# Editing a nanobody against a blue copper domain protein

The target is a bacterial blue (type 1) copper domain-containing protein.

Target sequence: MLNRFRAVFVFLVFCGGSLIAAEHEVGQKNKGFTVESLKIKVGDVVSFPNYDTFYHNVYSLSPTKIFDLGSYSQGKTQKVKFEKPGKITVQCAIHPEMKMTIDVQ

Starting nanobody, numbered sequentially along the chain: ELQLVESGGGLVQAGGSLTVSCAASGRTSSINAMAWSRQAPGKERELVAGINSYGITYYADTVKGRFTISRDNAKNTLYLQMNSLKPEDTAMYYCAASALPPGGKTLTELYWGQGTQVTVSG

In silico complex, binder last:
């Protein structure tokens, strides 16, 4: 007998609120955000890498989370932690048509 | 360390005007954006106006055309000029600033003042 040596690891079990905050990426490329809308959980972090050769800004004036990451060049990344549920519109101040939405649950 | 102190609130008749100010002190060089929010009793705090590091402004629809946000970077002072005031503008007005924390961290922090009361009668 045998044999079955490898105990099957519990494949997962429960998904309540994550004990480990997730990190999500919303890039800036071709004068746009790489994600138009994103659903995340309270406590999650979003990174905003700049993939373009010119400067970008990332800001929000939404009441749920007000932030302005300043401007940064290609290859740089700034991050935001979202601590309250609600919807946030994220924009670039340099390129007015760049918008995306984050929904924090 | 970053501190925000509002002033200029008071009682004004409907149709009148008022300017509120917010003086920033401490780590003011780390401030990228500033805003005014307001909260009436029993209601959620709402964003009224904002101005980012590039001077781009935002106004809530309820105040657009009546309120003007401006910032004097030399004095580290944020202003809100409120014209054509209505009773529904009655609220505590809070200054907010978005700033990078010290130590080279990339996560932003939001700082709030204590508020200044605006009461519109009439």
């Amino acid at each position: 007998m045998l044999n079955r040596f490898r105990a099957v690891f519990v494949f997962l079990v429960f998904c309540g609120g994550s004990l480990i905050a997730a990190e999500h990426e919303v890039g800036q490329k071709n004068k746009g955000f790489t994600v138009e809308s994103l659903k995340i959980k309270v406590g999650d972090v979003v990174s905003f890498p700049n993939y373009d050769t010119f400067y970008h800004n990332v800001y929000s004036l939404s009441p749920t989370k007000i932030f302005d990451l300043g401007s940064y060049s290609q290859g740089k990344t700034q991050k935001v932690k979202f601590e309250k549920p609600g919807k946030i519109t994220v924009q670039c101040a340099i390129h007015p048509e760049m918008k995306m939405t984050i929904d924090v649950q | 360390e970053l501190q925000l102190v509002e002033s200029g609130g008071g009682l004004v008749q409907a149709g009148g005007s008022l300017t509120v100010s917010c003086a920033a002190s401490g780590r003011t060089s780390s401030i990228n954006a500033m805003a005014w929010s307001r909260q009436a009793p029993g209601k959620e705090r709402e964003l009224v106006a904002g101005i980012n590091s590039y001077g781009i402004t935002y106004y809530a629809d309820t105040v657009k055309g009546r309120f003007t946000i401006s910032r004097d970077n030399a004095k580290n002072t944020l202003y809100l000029q409120m014209n054509s005031l209505k009773p529904e503008d009655t609220a505590m007005y809070y200054c907010a600033a978005s700033a990078l924390p010290p130590g080279g961290k990339t996560l932003t922090e939001l700082y709030w003042g204590q508020g200044t009361q605006v009461t519109v009668s009439g």

Every structure and every effect on binding described here is computed rather than measured.

## CDR2 and the neighbouring loops

Is binding to the target diminished by Y54F, in the binder's CDR2?

No, predicted binding is undiminished, but with no gain either, the starting design remains the parent, the design on which the next edit is made. Tyr54 rests against the target's Asn57, Ala93 and Ile94, and phenylalanine keeps all three contacts. The hydroxyl therefore appears dispensable.

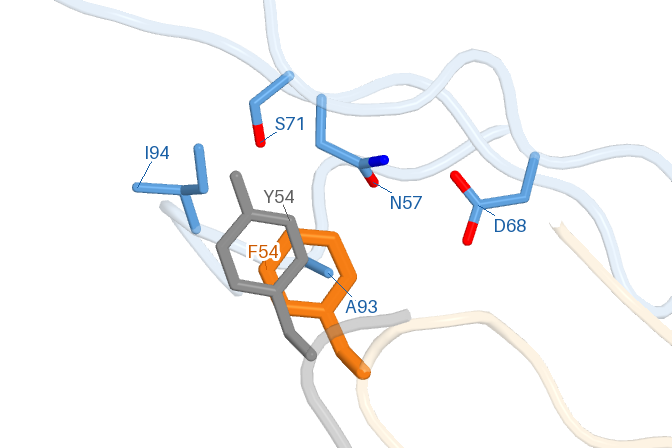
Y54F near target Asn57, Ala93 and Ile94, with the old side chain in gray, the new one in orange and target residues in blue. Each close-up shows one of several predicted models, with close polar atoms joined by dashes; the discussion ignores those that don't recur across predictions.

How is binding affected by T106S and L107F together, in CDR3?

It isn't, really, according to the prediction, and neither edit is kept. Binder position 106 only grazes the target as either threonine or serine. Leu107 lies against target Lys79 and Val80, and the larger phenylalanine also reaches Val45 and Lys81, yet this wider contact brings the pair no net benefit.

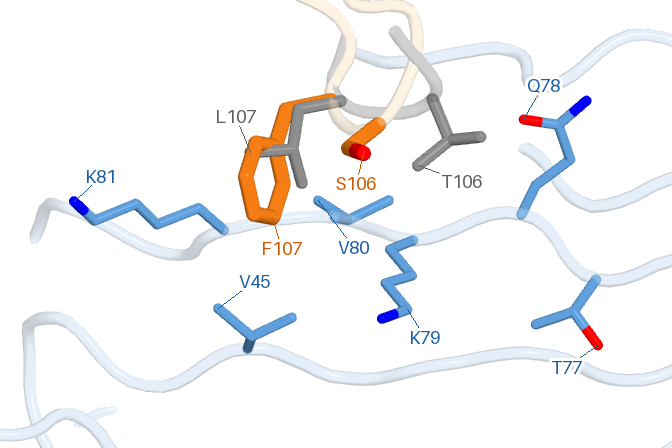
T106S and L107F beside target Val45 and the stretch from Thr77 to Lys81.

Does pairing N32Y in CDR1 with Y58V in CDR2 raise binding?

It doesn't; it lowers predicted binding, and both edits are dropped. In the parent, Asn32 sits against target Asp68 and hydrogen bonds to its backbone, while Tyr58 leans on target Leu61. The variant cannot be placed reliably on the target. Losing the asparagine's hydrogen bond is a plausible cost, but either edit could be responsible.

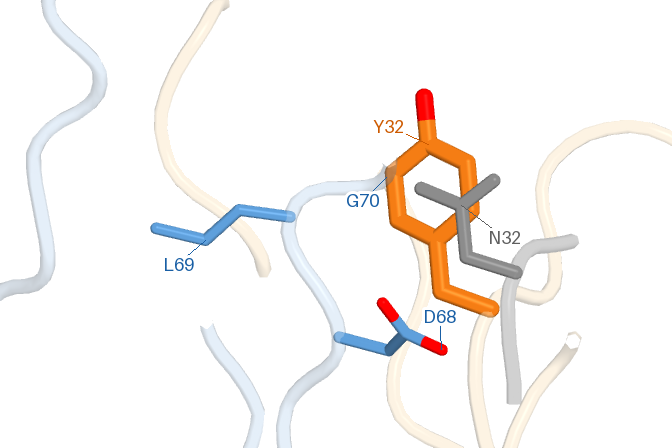
N32Y beside target Asp68, Leu69 and Gly70.

Is the Y58K version, edited in CDR2, a better binder than the parent?

Yes, it is predicted to be the better binder, and it becomes the parent. Lys58 lies against target Leu61 just as the tyrosine did. Lysine's long hydrocarbon stem can cover a leucine while its charged tip stays in water, so a ring seems unnecessary here. The contacts do not explain the gain itself.

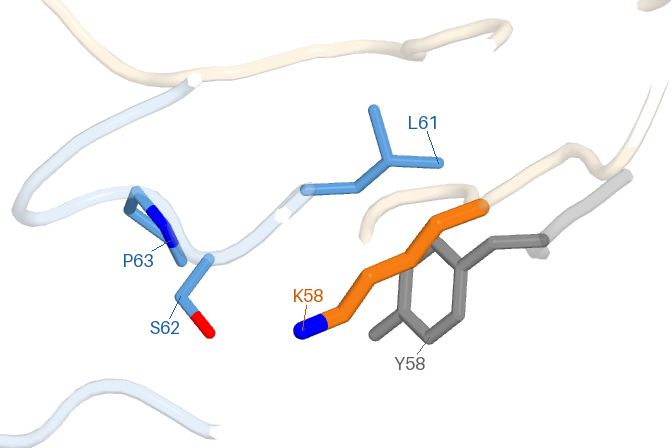
Y58K beside target Leu61, Ser62 and Pro63.

Is binding diminished in the variant with T108F in CDR3?

Yes, modelled binding is diminished, so the edit is set aside. Threonine and phenylalanine both touch target Leu69, and the binder's Asn52 even gains a contact with target Asp68. The ring may be too bulky for this part of the loop, although the contacts reveal no clear penalty.

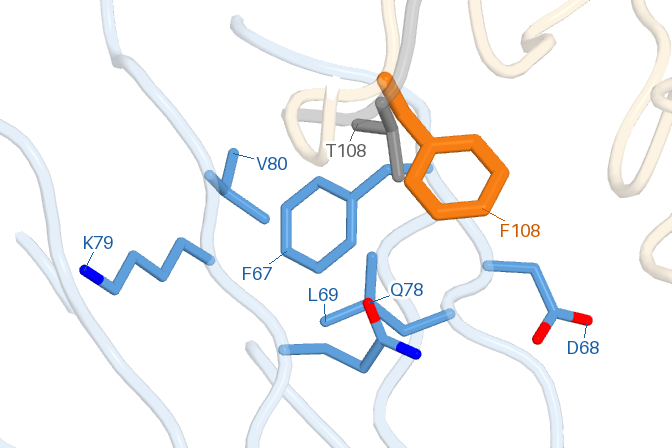
T108F among target Phe67, Leu69, Lys79 and Val80.

How is binding affected by A35L in CDR1 combined with N52H in CDR2?

Very negatively, the prediction says, and the parent stands. The binder's Ala35 just brushes target Ile66, and its Asn52 fits against target Tyr59 and Leu61. With both enlarged, no trustworthy arrangement of the complex emerges. Crowding is a reasonable guess, but it cannot be pinned on one edit.

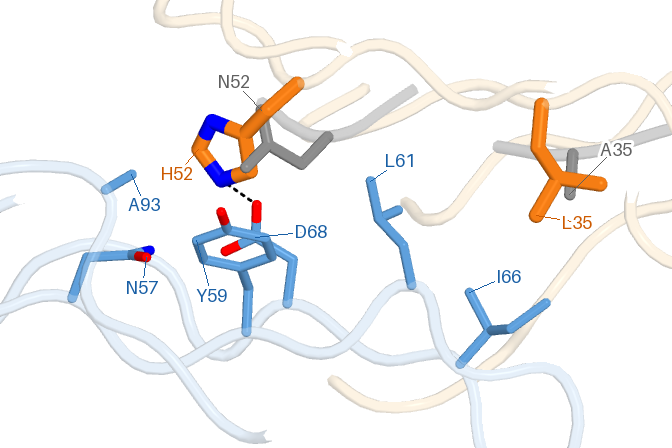
A35L and N52H with target Tyr59, Leu61, Ile66 and Asp68.

Can you say whether T108S, in CDR3, raises binding?

It does, in the prediction, and it joins Y58K in the parent. Thr108 touched target Leu69, whereas Ser108 makes a hydrogen bond from its backbone to that of target Lys79. Target Asp68 also gains a contact with the binder's Ala33 and, through its backbone, a hydrogen bond with the binder's Ser98. Since phenylalanine hurts and serine helps, a small side chain may let the loop settle against the target's strand.

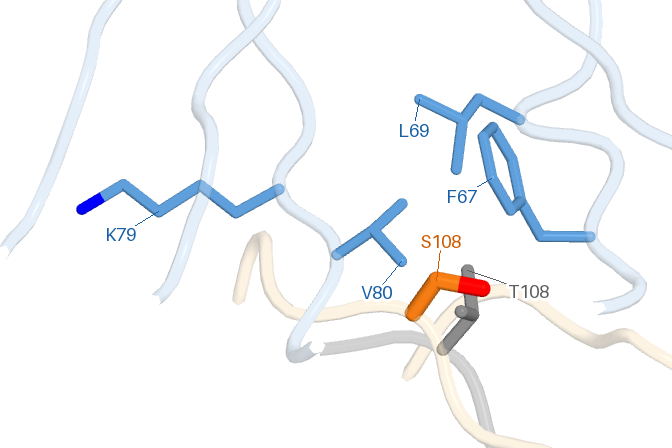
T108S near target Phe67, Leu69, Lys79 and Val80.

## The patches around target Ile94, Val80 and Asp68

Does Y54W, in CDR2, diminish binding to the target?

Yes, predicted binding is greatly diminished, and the edit is discarded. Tryptophan keeps the tyrosine's contacts with target Asn57 and Ala93 but loses Ile94. The binder's Asn52 also comes away from target Tyr59 and Leu61, and its Ala33 from target Asp68. The double ring seems to unsettle a site that accepts a single one.

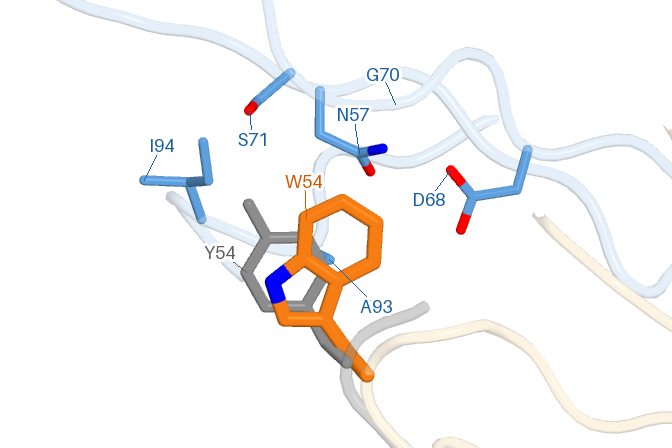
Y54W with target Asn57, Asp68, Ala93 and Ile94.

What does L107W, in CDR3, do to binding?

It sharply weakens computed binding and is not kept. In this parent, Leu107 lies along target Lys79, Val80 and Lys81. Tryptophan adds Val45, but the rest of the interface shifts. Binder residues Ala33, Leu47 and Asn52 lose their respective contacts with target Asp68, Ile66 and Leu61. Asn52 now meets target Asp68, and the binder's Ser98 bonds to the backbone of target Ile66, but these gains apparently do not compensate.

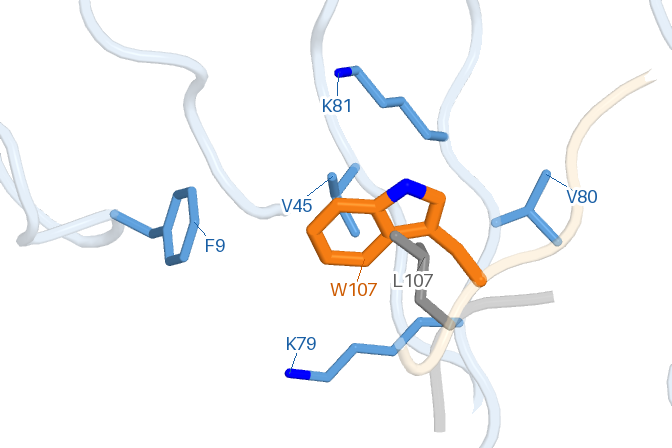
L107W beside target Val45, Lys79, Val80 and Lys81.

Does L107T, at the same position, raise binding?

It doesn't; it lowers predicted binding a great deal, and leucine stays. The shorter, more polar threonine hardly reaches target Lys79, Val80 and Lys81. The binder's Ser98 also loses its hold on target Phe67 and Asp68, and its Ala33 leaves Asp68. Leucine's hydrophobic reach may help anchor the whole loop.

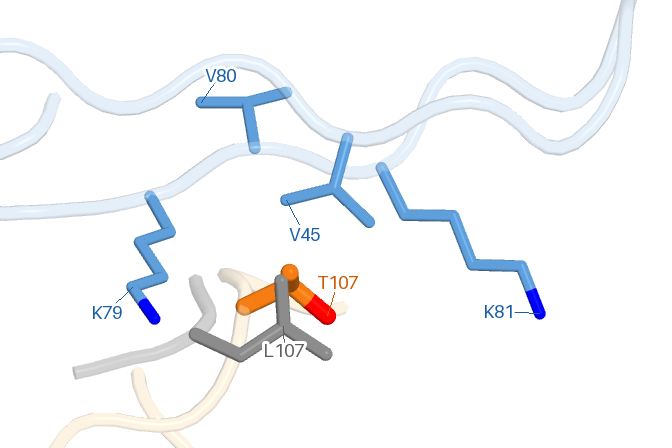
L107T beside target Val45, Lys79, Val80 and Lys81.

Is the Y54L version, edited in CDR2, a better binder than the parent?

No, it is predicted to be a far poorer binder, and it is dropped. Of the tyrosine's target partners, Asn57, Ala93 and Ile94, leucine retains only Ala93, and the binder's Ile56 parts from target Tyr59. Both leucine and tryptophan lose Ile94 while phenylalanine keeps it, which suggests that this patch suits the shape of a single flat ring.

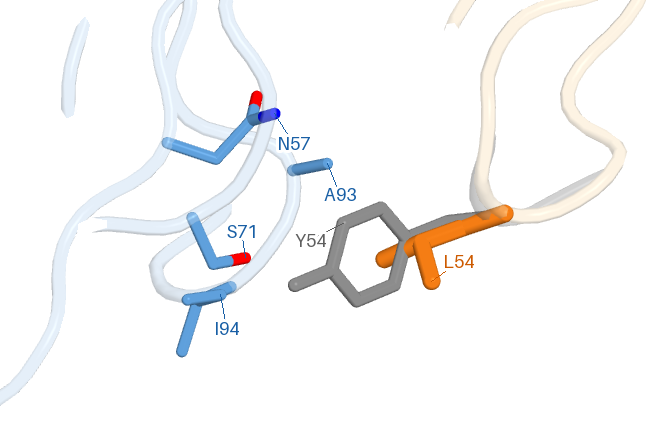
Y54L with target Asn57, Ser71, Ala93 and Ile94.

Is binding diminished in the variant carrying A33M in CDR1 and S98R in CDR3?

Yes, severely in the prediction, so neither edit goes forward. The binder's Ala33 touches target Asp68, while its Ser98 lies against target Phe67 and hydrogen bonds to the Asp68 backbone. The variant's position on the target is too uncertain to interpret. Long side chains may not fit where the chains approach so closely, though the two effects cannot be separated.

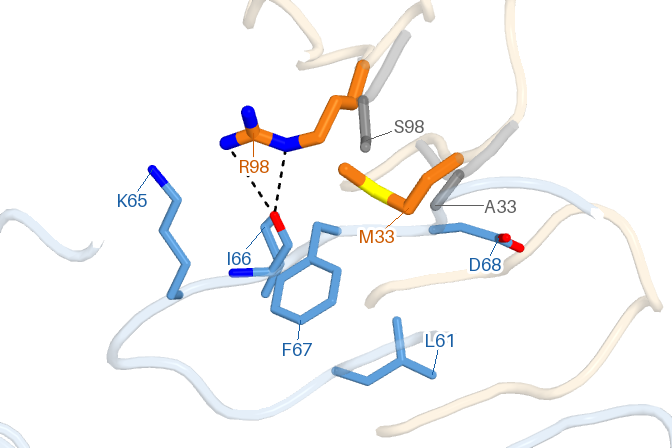
A33M and S98R near target Leu61 and the stretch from Lys65 to Asp68.

How is binding affected by the CDR3 edit L107F on its own?

Negatively, by prediction, and the parent is unchanged. Phenylalanine gains target Val45 and keeps Lys79 but gives up Val80 and Lys81. The binder's Ser108 loses its backbone bond to target Lys79, and its Ala33 and Leu100 leave target Asp68 and Leu69, respectively. The same edit was tolerated alongside T106S in the starting design, so its cost probably depends on the surrounding loop.

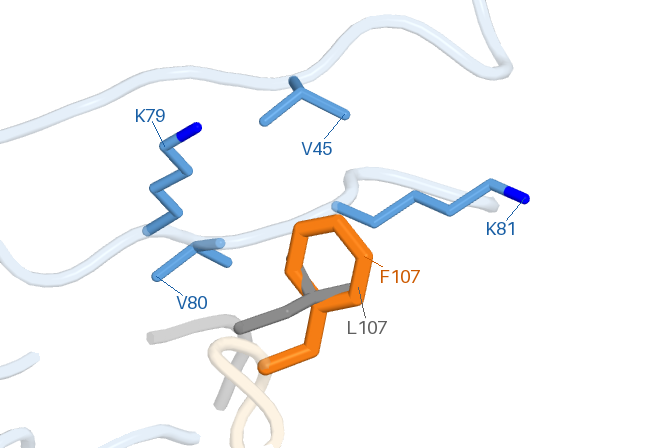
L107F with target Val45, Lys79, Val80 and Lys81.

## CDR2, CDR3 and the surfaces around target Leu61 and Lys79

Can you say whether T57V, in CDR2, raises binding?

It doesn't; predicted binding is flat, and threonine stays. Both side chains only skim target Leu61, so exchanging a hydroxyl for a methyl group probably has little to act on. The binder's Leu100 loses contact with target Leu69 at no evident cost.

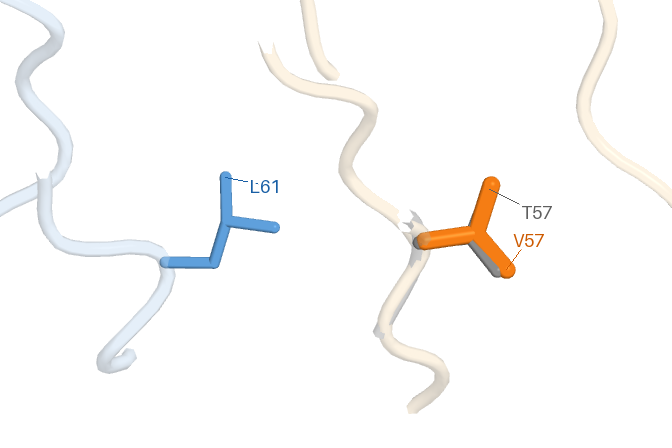
T57V beside target Leu61.

Is the version with Y54L in CDR2 and S98D in CDR3 a better binder than the parent?

No, it is expected to be a much poorer binder, and both edits are discarded. Leu54 again holds only target Ala93. The binder's Asp98 keeps serine's contacts with target Phe67 and the Asp68 backbone and adds Ile66, but binder residues Ala33, Asn52 and Leu100 lose contacts. A negative charge near Asp68 could be unfavorable, although Y54L alone already causes a large drop.

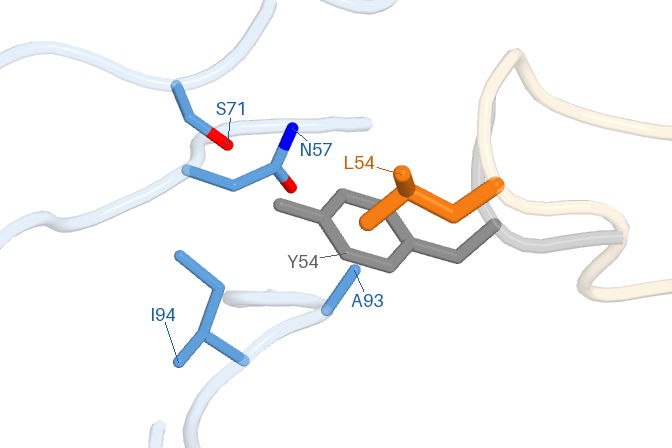
Y54L near target Asn57, Ser71, Ala93 and Ile94.

Is binding diminished when CDR2 carries both N52A and Y54F?

No, predicted binding is enhanced, and both edits pass into the parent. Ala52 touches target Tyr59 and Leu61 as asparagine did, while Phe54 keeps target Ala93 and Ile94 but leaves Asn57. Removing polar groups may suit these largely hydrophobic surfaces. The earlier neutral result for Y54F points toward N52A, but it came from a different parent, so the credit belongs to the pair.

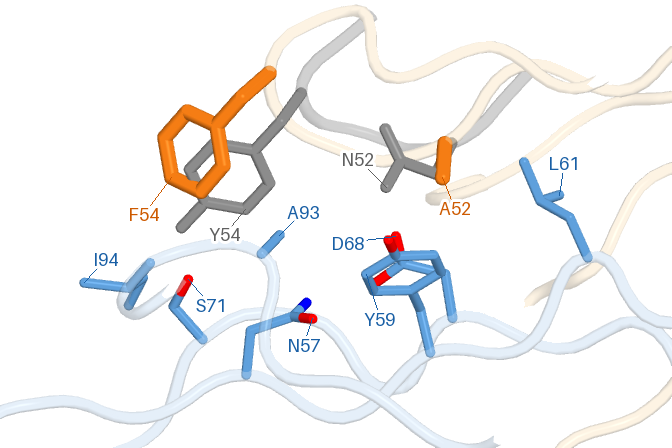
N52A and Y54F with target Asn57, Tyr59, Leu61, Ala93 and Ile94.

How does binding respond to S53V, in CDR2?

Predicted binding falls steeply, and serine is retained. Ser53 hydrogen bonds to target Asp68 through both its backbone and its side chain. Valine keeps the backbone bond but sets a nonpolar group against the aspartate, which likely deprives the charge of a partner. The binder's framework residue Leu47 also loses target Ile66.

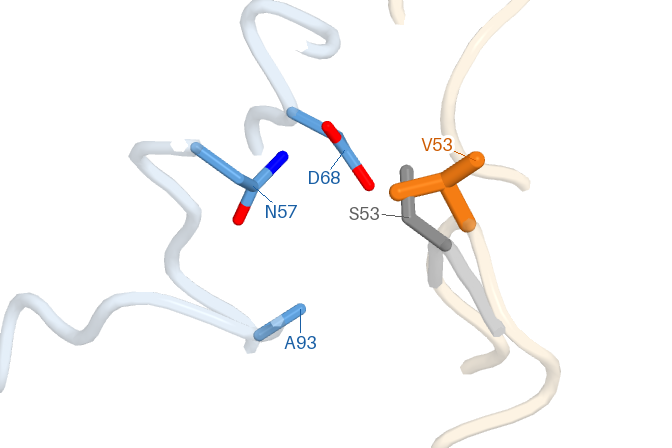
S53V beside target Asn57, Asp68 and Ala93.

Does T106I, in CDR3, raise binding?

It does, as modelled, and the variant becomes the parent. Thr106 lay against target Gln78 and Lys79, bonding backbone to backbone with Lys79. Ile106 instead covers target Val45, Lys79, Val80 and Lys81, roughly where the binder's Leu107 sat. Leu107 now meets target Phe67 and Leu69 and forms backbone hydrogen bonds with Lys79 and Lys81. The loop appears to slide along the strand, giving both hydrophobic side chains a surface to cover.

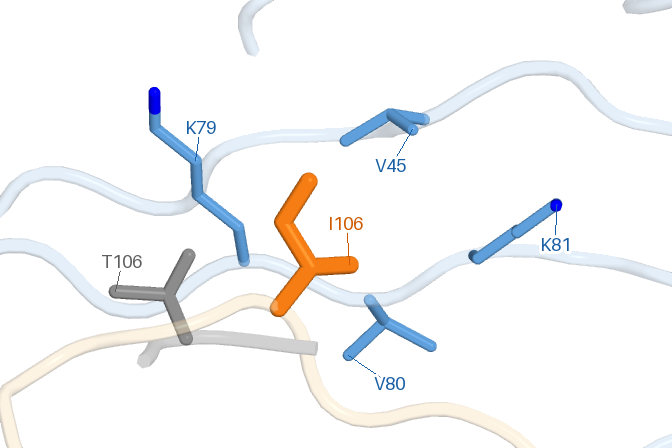
T106I, with the old binder laid onto the new pose, beside target Val45, Lys79, Val80 and Lys81.

Is the I51W version, edited in CDR2, a better binder than the parent?

No, it is predicted to be far poorer, and isoleucine stays. Neither side chain does more than graze target Leu61, so the effect is probably indirect, with the bulky ring distorting the binder locally. The binder's Ala52 loses target Leu61, its Leu47 moves from target Ile66 to Leu61, and its Phe54 picks up target Asn57 and Ser71.

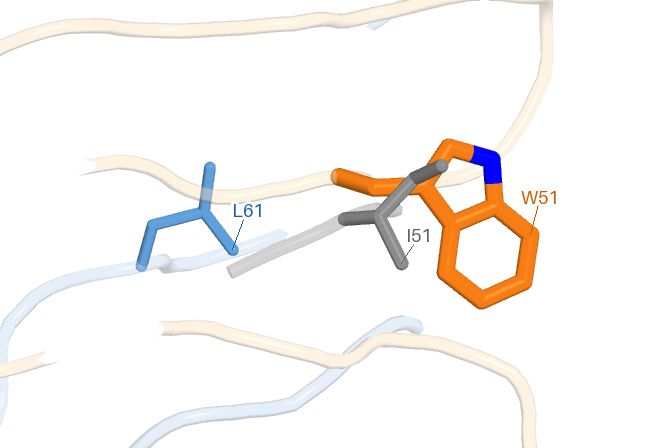
I51W beside target Leu61.

## The whole interface

The best design overall carries N52A, Y54F, Y58K, T106I and T108S. It is predicted to bind far better than the starting design, and its interface is modelled with confidence.

Final sequence: ELQLVESGGGLVQAGGSLTVSCAASGRTSSINAMAWSRQAPGKERELVAGIASFGITKYADTVKGRFTISRDNAKNTLYLQMNSLKPEDTAMYYCAASALPPGGKILSELYWGQGTQVTVSG

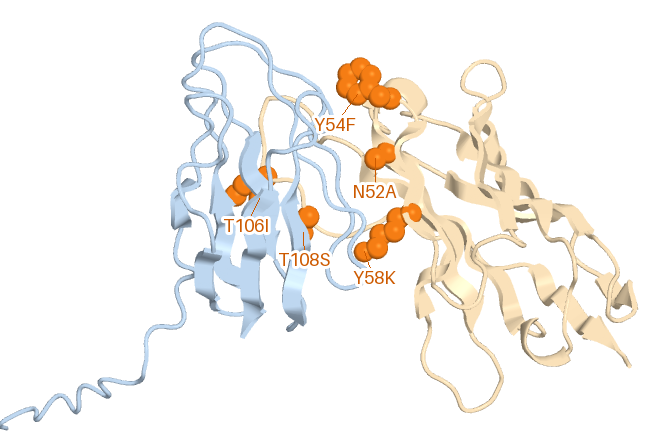
The final complex, with the target in pale blue, the binder in pale orange and the side chains that differ from the start as orange spheres.

What does this target want from a binder?

The predictions favor small polar partners for target Asp68, supplied by the binder's Asn32 and especially Ser53. Around them they favor nonpolar contact: binder Ala52 on target Tyr59 and Leu61, a single aromatic ring at binder position 54 on target Ala93 and Ile94, and binder Lys58 along target Leu61. Binder residues Leu47, Ile56, Leu100 and Leu110 add further packing, though none was varied.

In CDR3, they favor medium-sized aliphatic side chains, Ile106 and Leu107, and backbone pairing with the target strand around Lys79. A small residue suits binder position 108, where serine ends up hydrogen bonding to target Glu83 and, through its backbone, to target Lys65. The binder's Glu109 lies near the like charge of target Glu83, a possible weakness that remains untested.

The predictions disfavor tryptophan at binder positions 51, 54 and 107, phenylalanine at 108, leucine at 54, threonine at 107 and valine at 53. Enlarging positions 33 and 98 together, or 35 and 52 together, also fares badly. A larger side chain that touches more of the target can still lower predicted binding, so each edit is best judged across the whole interface.